Scientist: What surface does this nanobody cover on its target, an MmcQ/YjbR family DNA-binding protein from a Chloroflexota bacterium?

Target: MTDRSNGHGPSDLAAAVELAVAGLDDVERREAESAVEFARAGRVFAVVEGQSASYRLTPAVARAALGTPDTTPSQRGSDWVTFRPLTLDRFALDRAIAWLESAWRKAAT

Starting nanobody: DVQLVESGGGLVQPGGSLRLSCAASESIFGGRGMAWYRQGPGEQRELVAVISRDGSPRYADSVKGRFTISRDNAKNMVYLLMSNLRPEDTAVYYCNRVYKGPWGQGTQVTVSS

This is the structural model for those sequences.
């Protein structure tokens, strides 16, 4: 786990999100200079960058997410939430994956 | 009232092989990507492999080339064939949807000489 973290390797969060995305249908992956974006039908629904992941969520889910640890509003828009866990324990991983699917479902519309 | 039931774990020597099975209810399995996770002693849960609804697999770097995930949609089964096992593969293995649902009890895999 630690041999890829030297400056430019994927974080544990980024790696977990990337792997989970592979189990979702119809996802377009776009690599940029400092971030990886995931889109469905041309609509970006999740972005991993450094040690954070950002999700485009329904207003209700976004409000709930912002009530949990290590989340902040995102500069990407009012329906986006950024998650930056200090420790990727099982509860943080569960939230990250649940929000990924929720964002993916929202992107279908 | 079927849930997630993992099986096939055991004690093997390094270099050995095991095949894990996961039986899931249709309500958990249907229409979704499935995954195997593992949690080693004193470690956090780790996503090991995923398989999309259409059967396309992906693997964590630590197991790529050694593990094979597969699914049987007609039987609501997911499998993990583990080859060339190493001591660091020692963990309780869990299956679930990629988007998590209720966890099963898992199946213990122990790799020790």

Colleague: Mostly two helices and their adjoining loops. Numbering each chain sequentially, the target offers a nonpolar patch of Leu19, Ala20, Ala22, Gly23 and Ile97, with acidic residues such as Asp25 and Glu101 nearby. The binder covers it with CDR2, CDR3 and framework residues including Leu47. All structures and binding effects here are model predictions, not experimental findings.

Scientist: Does V50P+S52F, in the binder's CDR2, do anything to binding?

Colleague: Yes, it greatly weakens predicted binding. In the starting design, our first reference, Val50 rests against the target's Leu19 and Ala22, while Ser52 grazes Ala22 and Gly23. The variant has no reliable placement. Proline may distort the strand, or phenylalanine may be too bulky.

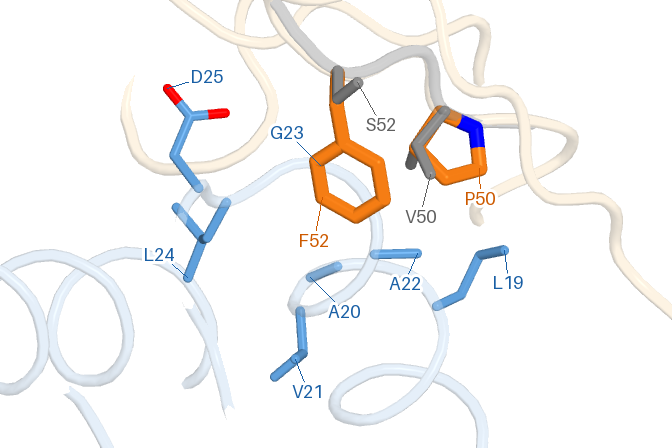
V50P+S52F overlaid on the earlier pose near target Leu19 to Asp25, with old side chains gray, new ones orange and target residues blue. Each close-up shows one of several predicted models, with close polar atoms joined by dashes; the text follows the consensus of the predictions, so the two can differ.

Scientist: Would you expect V50I+R53K to help the binder engage?

Colleague: No, it should hinder engagement severely. Both substitutions look conservative, yet no dependable pose emerges. Isoleucine adds a carbon where Val50 meets the target's Leu19 and Ala22, and lysine reshapes the charged group beside its Asp25. Either could be responsible.

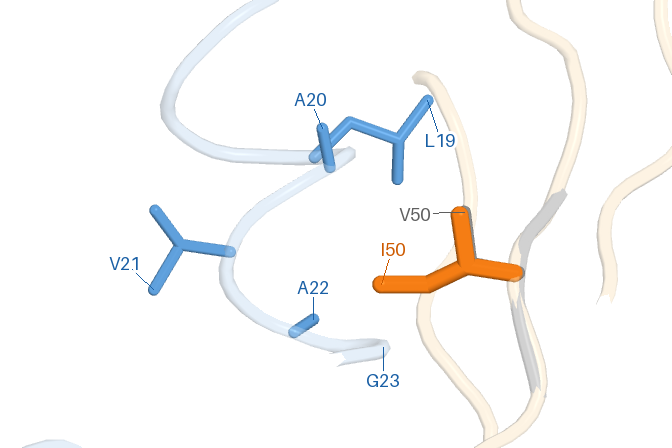
V50I overlaid on the earlier pose near target Leu19 to Gly23.

Scientist: Is S52N worse at binding than the reference?

Colleague: No, it is predicted to be better, and becomes the reference. Where serine only brushed the target, Asn52 hydrogen-bonds to the backbone of Ala22 and Leu24. Its longer amide side chain probably reaches polar atoms that serine cannot. The gain comes even though the binder's Lys100 loses its salt bridge to Asp94, and its Val98 loses contact with Gly23.

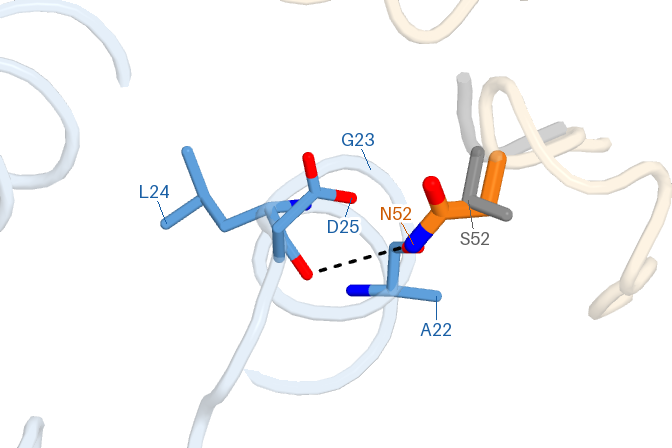
S52N beside target Ala22, Gly23, Leu24 and Asp25.

Scientist: Could you check whether G33L+R53S+R58Y gives the target a stronger partner?

Colleague: A far weaker one, by prediction, with no settled pose. Leucine adds bulk in CDR1, where Gly33 skims the target's Gly23. Serine cannot keep Arg53's salt bridge to Asp25, and tyrosine puts a rigid ring where the flexible Arg58 lies against Ala22. Their effects can't be separated.

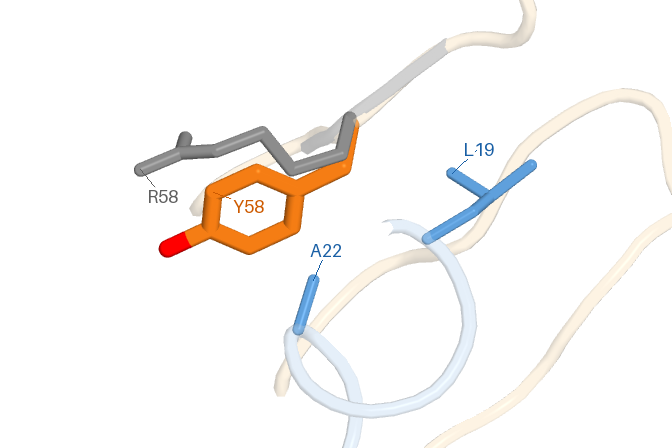
R58Y overlaid on the earlier pose beside target Leu19 and Ala22.

Scientist: Suppose someone swapped in G33A alone. Would that be an upgrade?

Colleague: No, a large predicted downgrade. Adding just a methyl group opposite the target's Gly23 leaves the binder without a convincing pose. Glycine allows unusual backbone shapes, which might matter in this version of the loop, but its faint contact doesn't explain so large an effect.

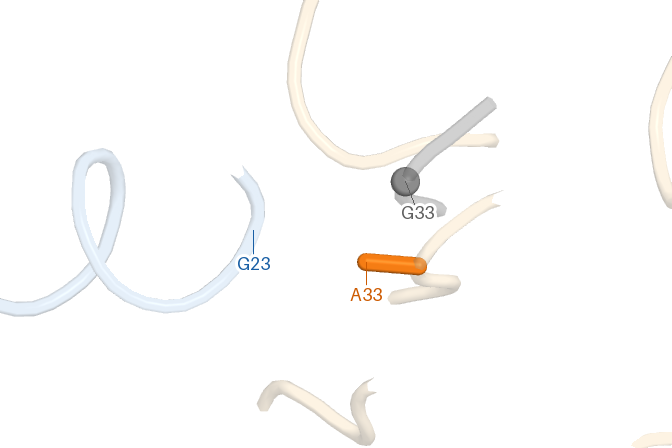
G33A beside target Gly23.

Scientist: Does V50Q+Y59M change binding at all?

Colleague: Yes, it sharply weakens it in the model, and the placement becomes uncertain. Glutamine brings a polar amide to the target's nonpolar Leu19 and Ala22, a plausible mismatch. The binder's Tyr59 only grazes Leu19, though methionine there could contribute too.

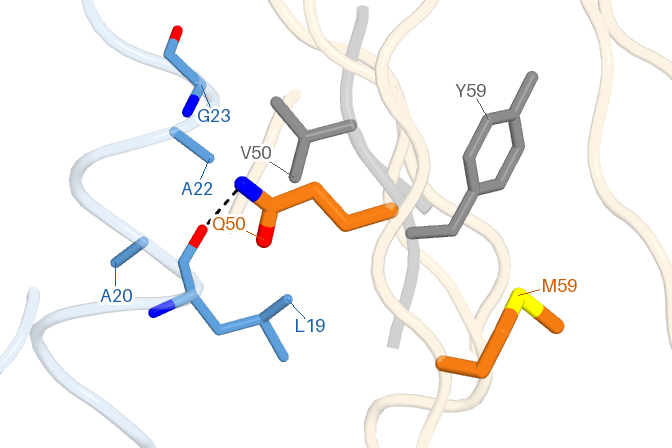
V50Q+Y59M near target Leu19, Ala20, Ala22 and Gly23.

Scientist: Would you expect V50L+R53K+Y99K to help?

Colleague: No, it should hinder engagement badly. In the reference, CDR3's Tyr99 lies against the target's Ala20, Leu24, Ile97 and Glu101, and hydrogen-bonds to the Ala20 backbone. Lysine might suit Glu101, but it brings charge to otherwise nonpolar neighbors. The binder's contacts at 50 and 53 are altered too, and no trustworthy pose remains to tell the causes apart.

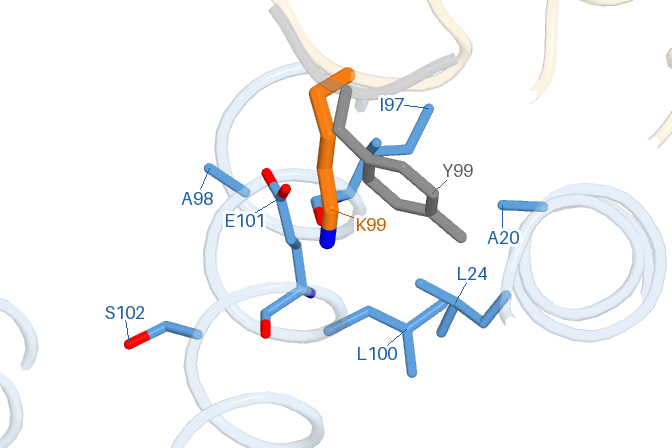
Y99K overlaid on the earlier pose near target Ala20, Leu24, Ile97 and Glu101.

Scientist: Is G33S+S56G+Y99R a worse binder than the reference?

Colleague: Yes, much worse in the prediction, with no clear docking position. The binder's Ser56 has no steady target contact to lose, and serine at 33 adds a small polar group near Gly23. Arginine again replaces the ring at 99 with a charge, which I suspect is costly, although it isn't isolated here.

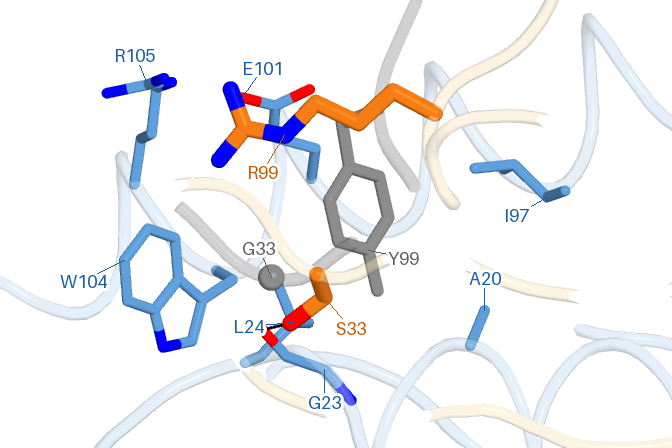
Y99R+G33S near target Ala20, Gly23, Leu24, Ile97 and Glu101.

Scientist: Can you check whether N52M+Y59R makes a stronger partner?

Colleague: It is predicted to make a much weaker one, lacking a credible pose. Methionine's side chain cannot reproduce Asn52's hydrogen bonds to the target backbone at Ala22 and Leu24. That is a likely cost, but arginine at 59 also brings charge near the target's Leu19.

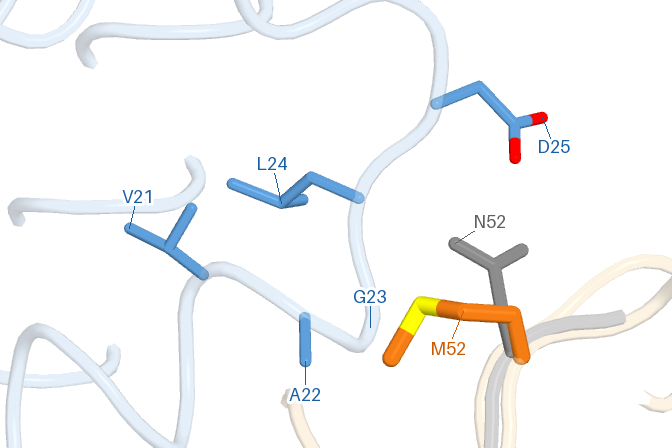
N52M overlaid on the earlier pose near target Val21 to Asp25.

Scientist: Suppose we swap in Y99F. Is that an upgrade?

Colleague: Yes, a predicted upgrade, and it joins S52N in the reference. Removing the hydroxyl gives up the hydrogen bond to the target's Ala20. The ring still touches Ala20, Leu24, Ile97 and Glu101, and now also meets Gly23 and Leu100. A fully nonpolar ring seems to settle into this site well enough to outweigh the lost bond.

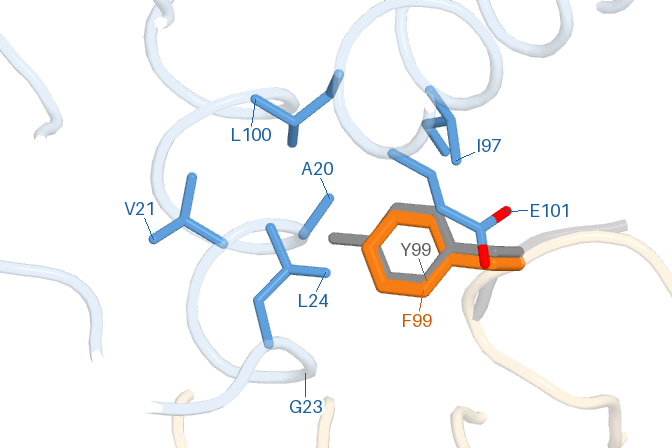
Y99F among target Ala20, Gly23, Leu24, Ile97, Leu100 and Glu101.

Scientist: Does G30S+G33A+R58K do anything to binding?

Colleague: Yes, it strengthens predicted binding, and all three are carried forward. Ala33 now sits against the target's Gly23, and Lys58 touches Leu19 as well as Ala22. Position 30 still makes no steady contact. The binder's Gln44 and Glu46 pick up the target's His8. Asn52 gains contact with Gly23 but loses its bond to Leu24, and Phe99 lets go of Leu100.

G33A alone was very unfavorable earlier, so its effect may depend on the accompanying substitutions or on Phe99. None of the three can take sole credit.

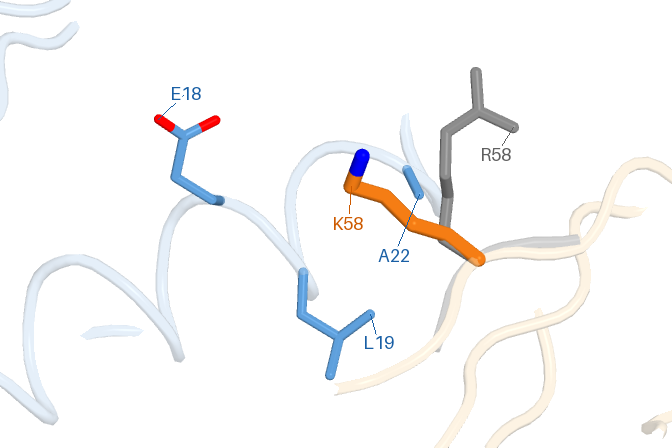
R58K beside target Glu18, Leu19 and Ala22.

Scientist: Would you expect Y59W+F99W to improve engagement?

Colleague: No, it should hinder it greatly, and the model finds no firm placement. Tryptophan may be too large for the space Phe99 fills between the target's Ala20, Leu24 and Ile97. The other tryptophan, near Leu19, could also interfere.

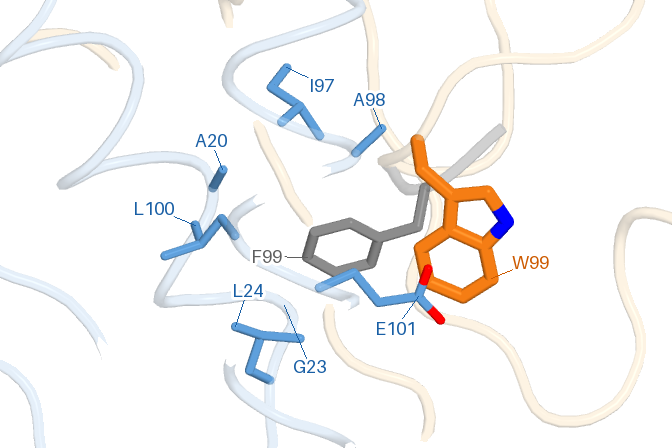
F99W near target Ala20, Gly23, Leu24, Ile97 and Glu101.

Scientist: Is V50I on its own worse than the reference?

Colleague: Yes, it is computed to be far worse. Ile50 keeps contact with the target's Leu19 but loses Ala22, and the whole binder shifts. The framework's Gln44 loses its hydrogen bonds to His8 and Arg90, and Glu46 leaves His8. I infer that valine fits so closely that even one extra carbon disturbs distant contacts.

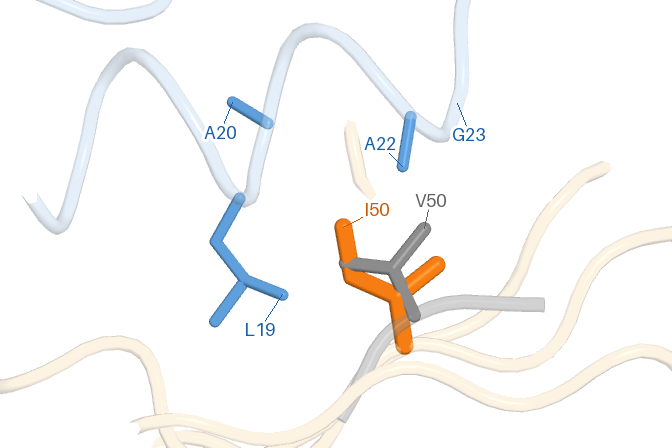
V50I beside target Leu19, Ala20, Ala22 and Gly23.

Scientist: Could you check whether A33R gives the target a stronger partner?

Colleague: The prediction is a far weaker one, with no reliable pose. Ala33 rests directly on the target's Gly23, which has no side chain and so lets the binder approach its backbone closely. There is probably too little room for a long, charged arginine.

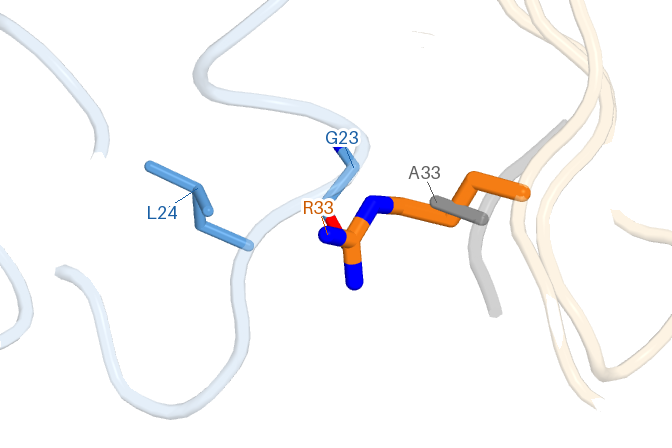
A33R beside target Gly23 and Leu24.

Scientist: Suppose someone tried V50P+R53Y+F99N. Would that be an upgrade?

Colleague: No, a steep predicted downgrade, leaving the pose unresolved. It replaces the valine against the target's Leu19 and Ala22, removes the charge paired with Asp25, and trades the ring beside Leu24 and Ile97 for a small polar amide. Any of these could account for it.

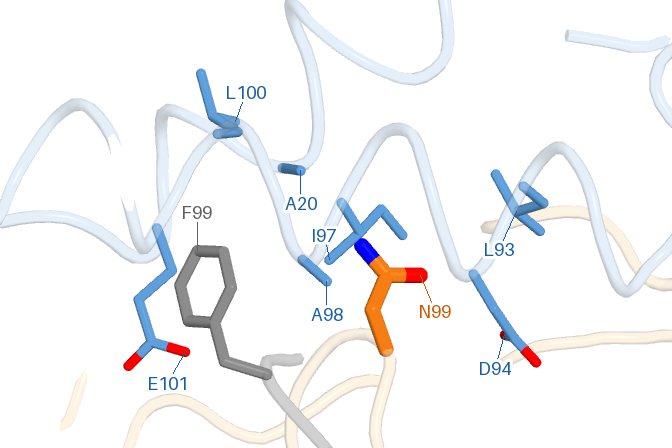
F99N overlaid on the earlier pose near target Ala20, Ile97, Leu100 and Glu101.

Scientist: Does R32K+Y59I affect binding at all?

Colleague: Yes, the model says it strengthens it, so both enter the reference. Position 32 in CDR1 has no steady target contact before or after, and Ile59 only skims Leu19, as tyrosine did. The neighboring Lys58 gains contact with the target's Glu18, while the binder's Glu46 loses His8. These small changes don't clearly explain the gain or assign it to either substitution.

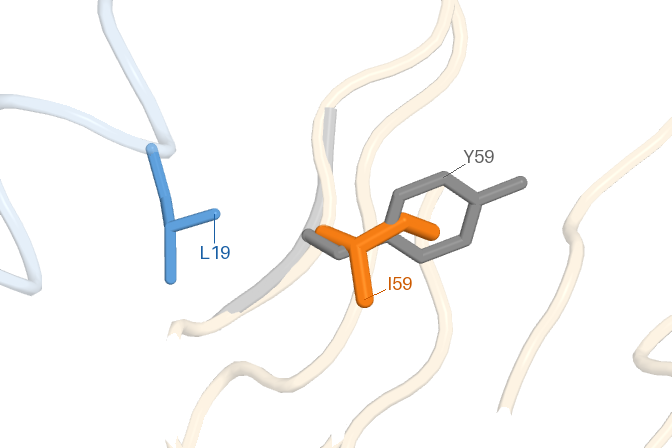
Y59I beside target Leu19.

Scientist: Which design is best overall?

Colleague: That one, which carries G30S+R32K+G33A+S52N+R58K+Y59I+Y99F. It is predicted to bind far better than the start, with a confidently modelled interface.

Final nanobody: DVQLVESGGGLVQPGGSLRLSCAASESIFSGKAMAWYRQGPGEQRELVAVINRDGSPKIADSVKGRFTISRDNAKNMVYLLMSNLRPEDTAVYYCNRVFKGPWGQGTQVTVSS

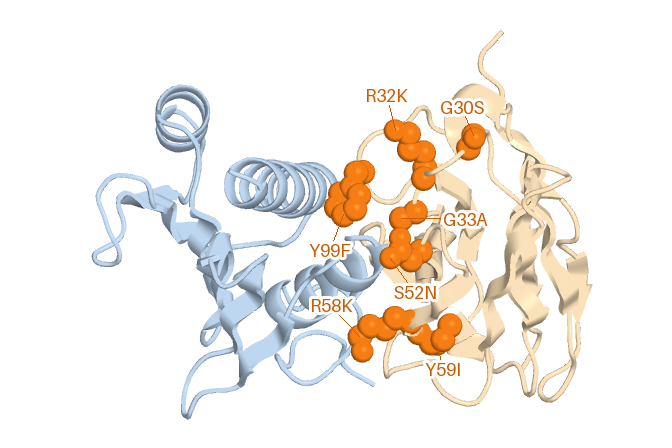
The final complex, with the target pale blue, the binder pale orange and side chains that differ from the start as orange spheres.

Scientist: So what does this target want from a binder?

Colleague: The predictions favor closely fitting nonpolar side chains over the target's Leu19 to Leu24 stretch. That means valine at binder position 50, flanked by Leu47 and Val98, and phenylalanine at 99 reaching toward Ile97. At the polar edge, they favor Asn52, which in the final model hydrogen-bonds to the Ala22 backbone and to Asp25. The best design also keeps Arg53 paired with Asp25 and lays Lys58 across Glu18, Leu19 and Ala22, though neither position was changed alone.

They favor a small residue at 33, with glycine or alanine depending on the rest of the binder. Avoid extra bulk at 50 and arginine at 33. Charged, small polar or larger residues at 99 also look risky, as does replacing Asn52 or Arg53, but that evidence comes only from combined substitutions.